# Designing a minibinder for an HTH LytTR-type domain-containing protein

The target is an HTH LytTR-type domain-containing protein from Bacillales.

Target sequence: MKANIKIIENLKEESCTFYIHKVTSFILDMVSTLENSSDNYLIVNSTHKSEQEKISCSTIIYLEYLERKIFVYTKENIFEIKSPLYKLQHELPDNFIRISKTIIINIHFLNKFSVKANGNLEALLSNGEKVIVSRKYVSSLKNQLKKHSK

Starting binder: MVDEKNGILTVRFKINGKVYEASGDDLKSVLNKAHKRVLVELQKKGELTDEVHKRLNRIRRMILSGGSSLKEAAEELEEIIEEFFNQ

Predicted complex (target, then binder):
């Protein structure tokens, strides 16, 4: 098998393509390795056991700083991370948007939002929770929604 | 307190002095907030056992399902509140 590397200026997304006669287990292992290197994961703690888990960022609905830790809300479970919110924000993919001093949402789980009289937004998440987007964060949220709304 | 009148479910919970109250369109959001407060307060008290955690996870899944599940979720959350938090 010959391998070639082609550098493309202004490439928006990295990719790999195999030109092969058949799919083998070796090729599938290489594909799995490539896909895992591009996945975004967090190491999170259990709320009630001395256990850690690796979870995919795509499963996270939102994060909330509360009681000196970050609670991580997924569809099935709640986890925690002992970290400052700003530090975790830098580790998250760009679909995670800070909407207040204490909350980061995954915009893939944003159902709808409305403008309140005082200029705040009220956002409805897929878990049925309504959260307030602080005035300071409204412009940033709107800009990020435009970038992700193909 | 969990009450249903004319198909409108109303809840009022008190958890360590904080009141969580809603009916109608706000119910799911308030139940999520109350559930979250219960989890945090039980964790602080050292009462978040495997059994209690399973009950809270079941309640969370019912809240997320919505609809008719919300009454059962509210009633089960009230049971935990009555059990661990004096009114």
């Amino acid at each position: 098998m010959k391998a070639n590397i082609k550098i493309i200026e202004n490439l928006k997304e990295e990719s790999c393509t195999f030109y092969i006669h058949k799919v083998t287990s070796f090729i599938l292992d290489m594909v799995s390795t490539l896909e895992n290197s591009s996945d975004n994961y967090l190491i999170v703690n259990s709320t009630h056991k001395s256990e850690q888990e690796k979870i995919s960022c795509s499963t996270i609905i939102y994060l909330e700083y509360l009681e000196r830790k970050i609670f991580v809300y997924t569809k099935e479970n709640i986890f925690e991370i002992k970290s400052p919110l700003y530090k975790l924000q830098h580790e998250l993919p760009d679909n995670f948007i800070r909407i207040s001093k204490t909350i980061i949402i995954n915009i893939h789980f944003l159902n709808k939002f409305s403008v309140k009289a005082n200029g705040n937004l009220e956002a409805l998440l897929s878990n049925g929770e309504k959260v307030i987007v602080s005035r300071k964060y409204v412009s940033s949220l709107k800009n990020q929604l435009k970038k992700h709304s193909k | 307190m969990v009450d249903e009148k004319n198909g409108i479910l109303t809840v009022r919970f008190k958890i360590n002095g904080k009141v969580y109250e809603a009916s109608g369109d706000d119910l799911k959001s308030v139940l999520n907030k109350a559930h979250k407060r219960v989890l945090v307060e039980l964790q602080k008290k050292g009462e978040l056992t495997d059994e209690v955690h399973k009950r809270l996870n079941r309640i969370r899944r019912m809240i997320l399902s919505g609809g008719s599940s919300l009454k059962e979720a509210a009633e089960e959350l009230e049971e935990i509140i009555e059990e661990f938090f004096n009114q």

Nothing here is measured in a laboratory: all structures and effects on binding are computed predictions.

## 1. L39→R

Problem: What happens when L39, in the binder's first helix, becomes arginine?

Solution: The mutant heavily underperforms the starting design, our template, in silico. L39 rests against target F71, whereas with arginine the model cannot place the binder reliably. A charged group probably suits this nonpolar contact poorly.

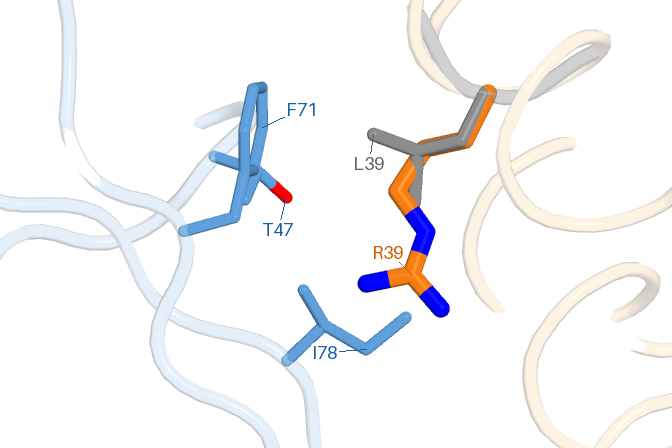
L39→R laid onto the template's pose near target T47, F71 and I78, with the old side chain gray, the new one orange and target residues blue. Throughout, dashed lines are the polar contacts of just the one model drawn; the text counts only contacts that most of the models share.

## 2. D25→E

Problem: Does lengthening an acidic binder loop residue, D25→E, matter?

Solution: The predicted effect is neutral. D25 has no lasting contact with the target, and glutamate only grazes target K130. Binder N57 loses its hydrogen bond to target N77 at no apparent cost.

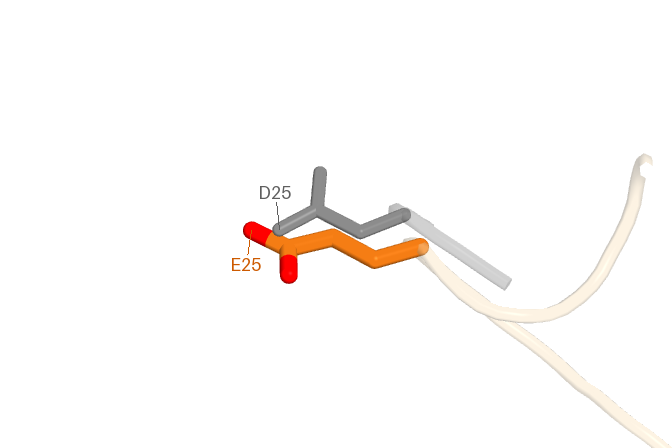
D25→E, with no target residue near enough to draw.

## 3. K36→F

Problem: How does the binder respond to K36→F in its first helix?

Solution: The predicted effect is strongly negative. On the target, K36 hydrogen-bonds to Y62, forms a salt bridge with E64 and lies against Y73. Phenylalanine can make neither polar interaction, which may explain why no dependable binding pose emerges.

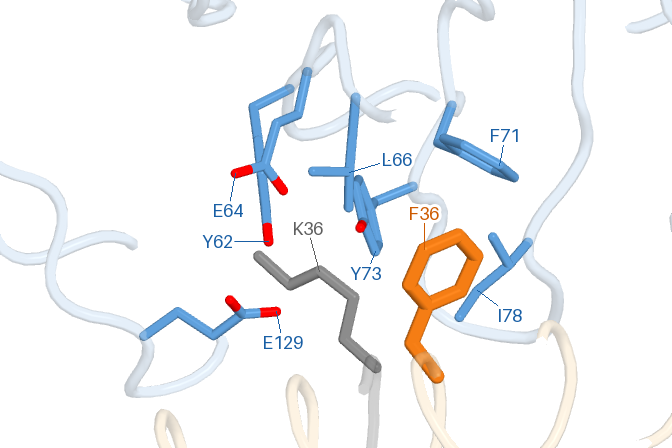
K36→F among target Y62, E64, F71 and Y73.

## 4. K33→R

Problem: What about exchanging one positive residue for another, K33→R, in the same helix?

Solution: Mutant and template are about level in silico. Neither side chain holds a steady target contact. Elsewhere, binder N32 meets target E129 and binder N57 releases target N77, with no net consequence.

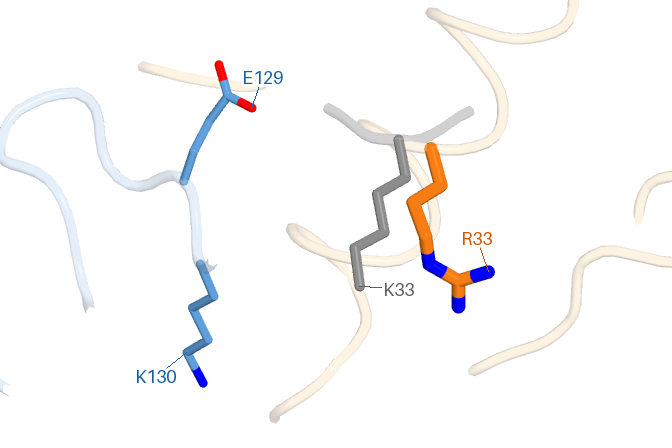
K33→R with target E129 and K130.

## 5. N57→Y

Problem: What does N57→Y do in the binder's second helix?

Solution: The prediction hardly moves. Asparagine hydrogen-bonds to target N77, while tyrosine leans on target E76 and bonds to its backbone. Binder N32 also touches target E129. The old and new contacts seem to be worth about the same.

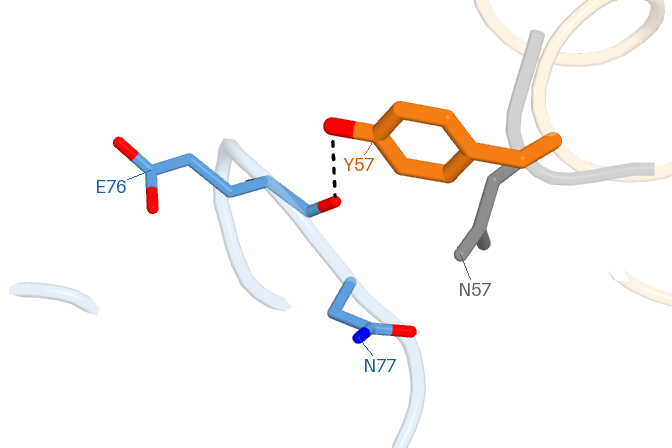
N57→Y beside target E76 and N77.

## 6. H53→F

Problem: Does swapping rings in the second helix, H53→F, make a difference?

Solution: This mutant outperforms the template by a wide margin in silico. Histidine sits against target H48 alone, but phenylalanine also reaches N77 and I78. The larger, nonpolar ring plausibly fills the space between them better. Nearby, binder D50 settles against H48, and binder N57 shifts its hydrogen bond from N77 to the backbone of target E76. H53→F enters the template.

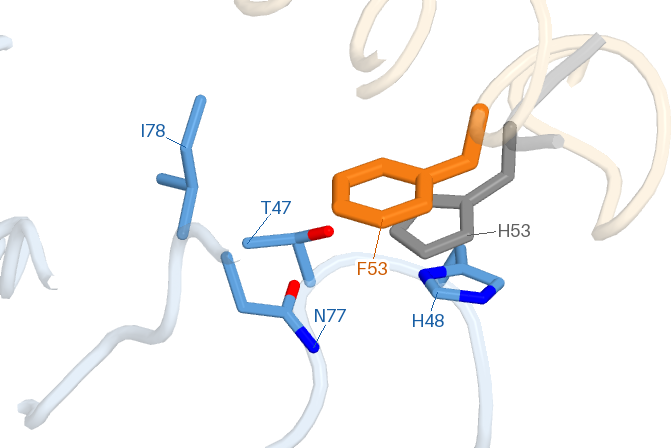
H53→F amid target T47, H48, N77 and I78.

## 7. R60→S

Problem: What follows from shortening a second-helix side chain with R60→S?

Solution: A large negative effect is predicted. In the current template, R60 lies along target Y73 and I78, hydrogen-bonds to the T74 backbone and pairs with the charge of E129. Serine keeps none of this, presumably for lack of reach. Binder L39 and F53 also lose touch with target F71 and I78, respectively, and new contacts around target G128 and K130 do not compensate.

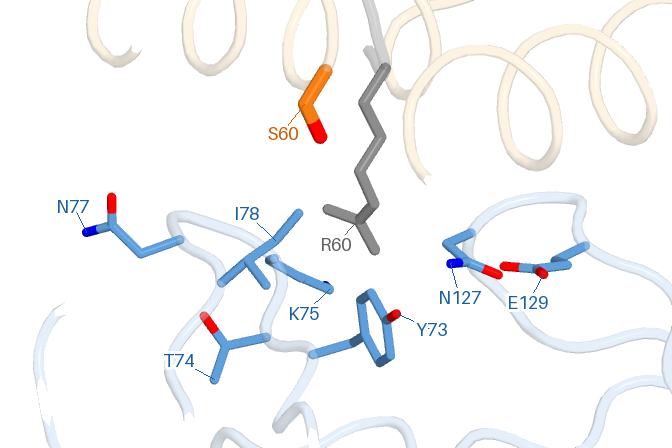
R60→S with target Y73, T74, I78 and E129.

## 8. R60→E

Problem: And if the charge at that position is reversed, R60→E?

Solution: The mutant underperforms severely in silico, and its position on the target is uncertain. Glutamate cannot donate arginine's hydrogen bond to the target's T74 backbone, and it would likely repel target E129.

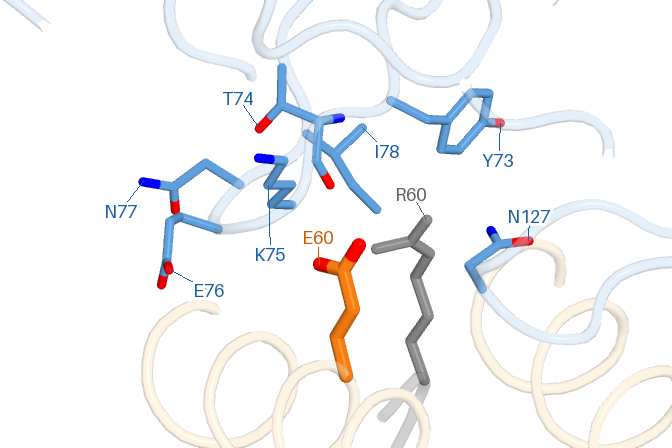
R60→E near target Y73, T74, E76 and I78.

## 9. R60→H

Problem: How does a polar ring fare there, with R60→H?

Solution: The predicted effect is negative, though milder than with serine or glutamate. Histidine retains the bond to the target's T74 backbone and touches N77 and I78, but gives up Y73 and the E129 salt bridge. Binder F53 also loses I78. Together, these mutants suggest that arginine's length, hydrogen bonding and positive charge work in combination.

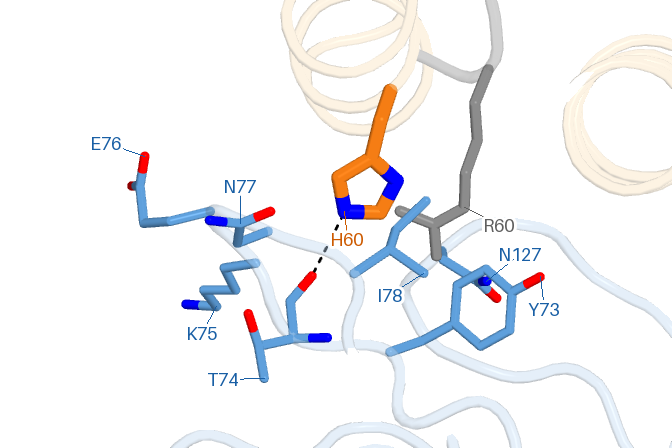
R60→H with target Y73, T74, N77 and I78.

## 10. D50→S

Problem: What is the effect of D50→S, early in the second helix?

Solution: The mutant underperforms in silico. D50 nestles against target H48 and K49, hydrogen-bonding to the former and forming a salt bridge with the latter. Serine only brushes them, and binder F53 slips off target I78. The negative charge probably helps secure the binder to this target loop.

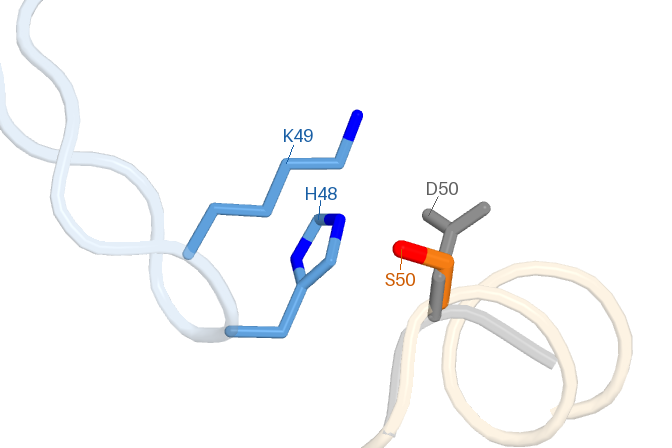
D50→S next to target H48 and K49.

## 11. R37→M

Problem: What happens when R37→M removes a charge from the first helix?

Solution: No appreciable effect is predicted. R37 forms a salt bridge with target E67, and methionine makes no stable contact in its place. The bridge appears dispensable, perhaps because binder K44 also pairs with E67.

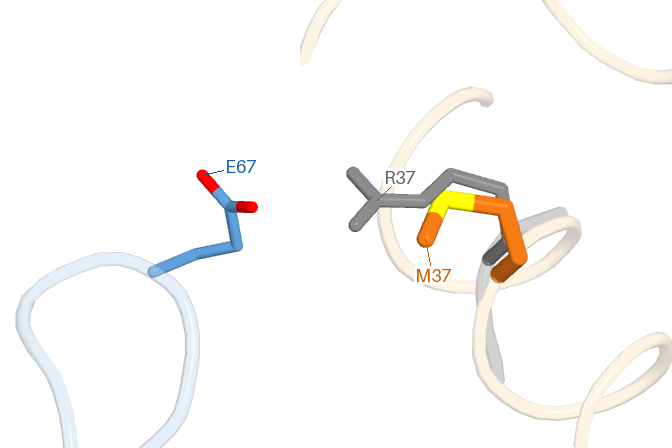
R37→M with target E67.

## 12. F53→A

Problem: What does trimming binder position 53 to a methyl group, F53→A, do?

Solution: The predicted effect is negative. Alanine still touches target H48 but loses N77 and I78, consistent with the ring's role in spanning that space. Binder N32 also drops a hydrogen bond to target E129.

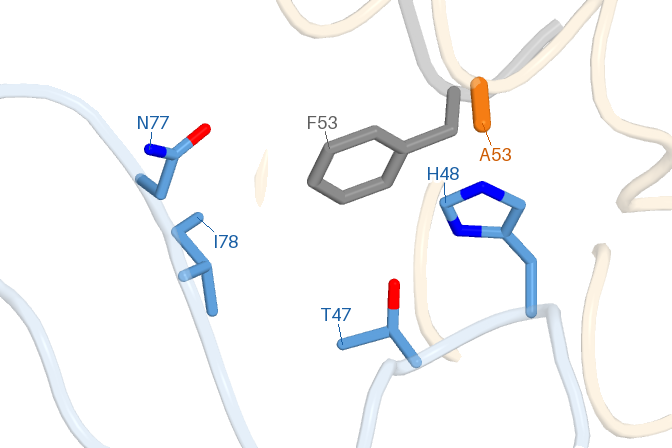
F53→A with target H48, N77 and I78.

## 13. L64→F

Problem: How does L64→F, late in the second helix, compare?

Solution: It roughly ties with the template in silico. Leucine touches target N127 and E129, while phenylalanine keeps only N127, and binder R37 parts from target E67. Extra bulk seems to buy nothing here.

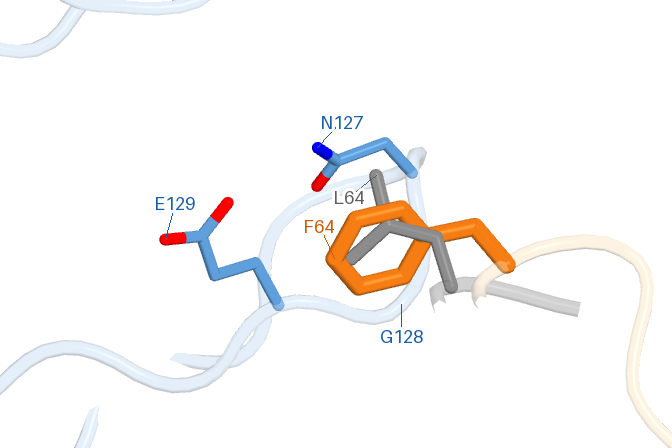
L64→F beside target N127, G128 and E129.

## 14. F53→V

Problem: What about a branched side chain at position 53, F53→V?

Solution: This mutant underperforms the template in silico. Like alanine, valine reaches target H48 but misses N77 and I78. Binder D50 and N57 lose contacts too, although L39 and R60 gain some. Nonpolar character alone is apparently insufficient without the ring's size or shape.

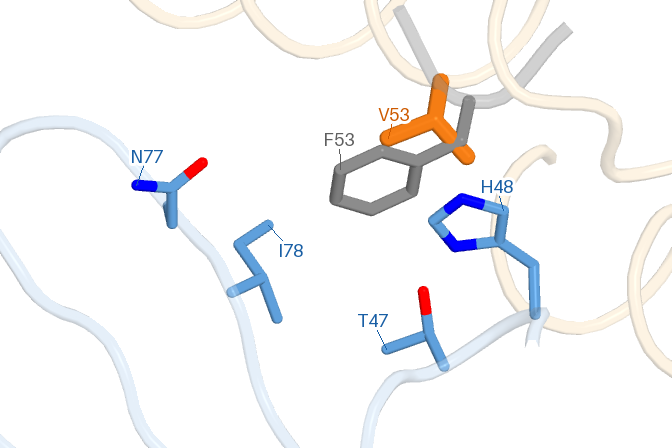
F53→V with target H48, N77 and I78.

## 15. H35→L

Problem: Does H35→L in the first helix change anything?

Solution: The predicted effect is positive. Histidine only skims target I78 and leucine has no persistent target contact, so the interface does not explain the gain. Leucine favors helices and might steady the binder's own fold. H35→L is carried forward.

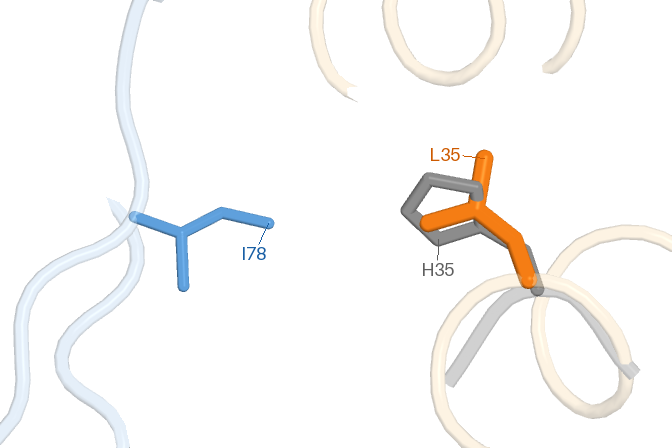
H35→L near target I78.

## 16. N32→I

Problem: What comes of N32→I, one helical turn earlier?

Solution: The mutant outperforms the updated template in silico. Asparagine touches and hydrogen-bonds to target E129, whereas isoleucine scarcely meets it. Again the contacts offer no explanation, though that hydrogen bond is evidently not essential in the model. N32→I joins the template.

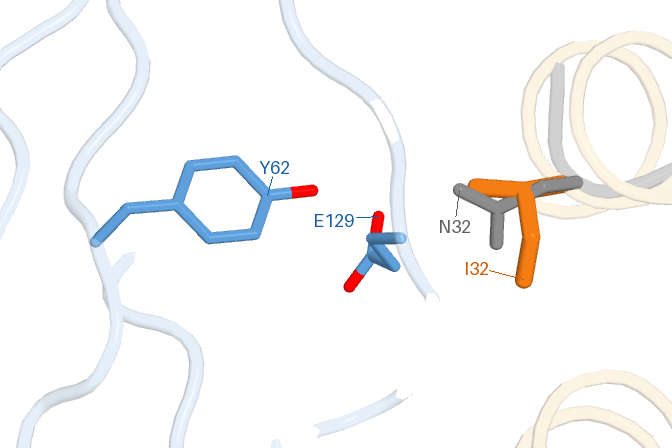
N32→I with target Y62 and E129.

## 17. F53→A

Problem: How does F53→A behave now that the template carries L35 and I32?

Solution: The predicted effect is sharply negative. Alanine loses target H48 and makes only glancing contact with N77 and I78. The first helix is affected as well: binder K36 leaves target Y73, V40 leaves F71, and Q43 loses its bond to the T47 backbone. New contacts from binder Q43, L48 and T49 do not offset this, suggesting that the ring helps seat the whole binder.

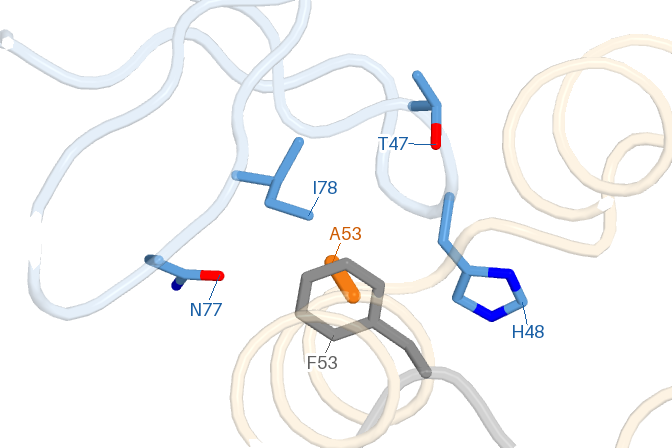
F53→A with target T47, H48, N77 and I78.

## The final design

The best design combines H53→F, H35→L and N32→I. It far outperforms the starting binder in silico, and its interface is predicted with confidence.

Final sequence: MVDEKNGILTVRFKINGKVYEASGDDLKSVLIKALKRVLVELQKKGELTDEVFKRLNRIRRMILSGGSSLKEAAEELEEIIEEFFNQ

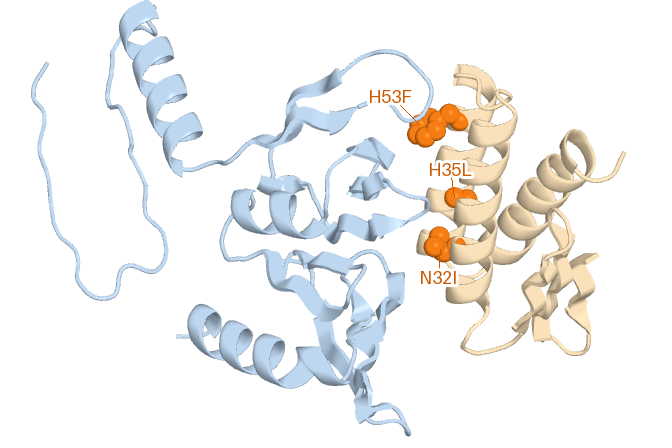
The final complex, with the target pale blue, the binder pale orange and the side chains that differ from the start as orange spheres.

## What this target wants from a binder

On the binder's first helix, the predictions favor lysine at 36 to engage target Y62, E64 and Y73, and nonpolar leucine at 39 against target F71. Binder V40 extends that packing and Q43 hydrogen-bonds to target T47, K69 and E80, although neither is tested by mutation here.

On the second helix, they favor an acidic residue at 50 for target H48 and K49, and a large nonpolar ring at 53 spanning H48, N77 and I78. Position 60 does best with arginine, which links the target's T74 backbone, I78 and E129.

Nonpolar residues at binder positions 32 and 35 are also favored, for reasons the contacts leave open, while 25, 33, 37, 57 and 64 tolerate the substitutions tried. The predictions argue against a ring at 36, a positive charge at 39, serine at 50, small side chains at 53, and a shorter or acidic residue at 60.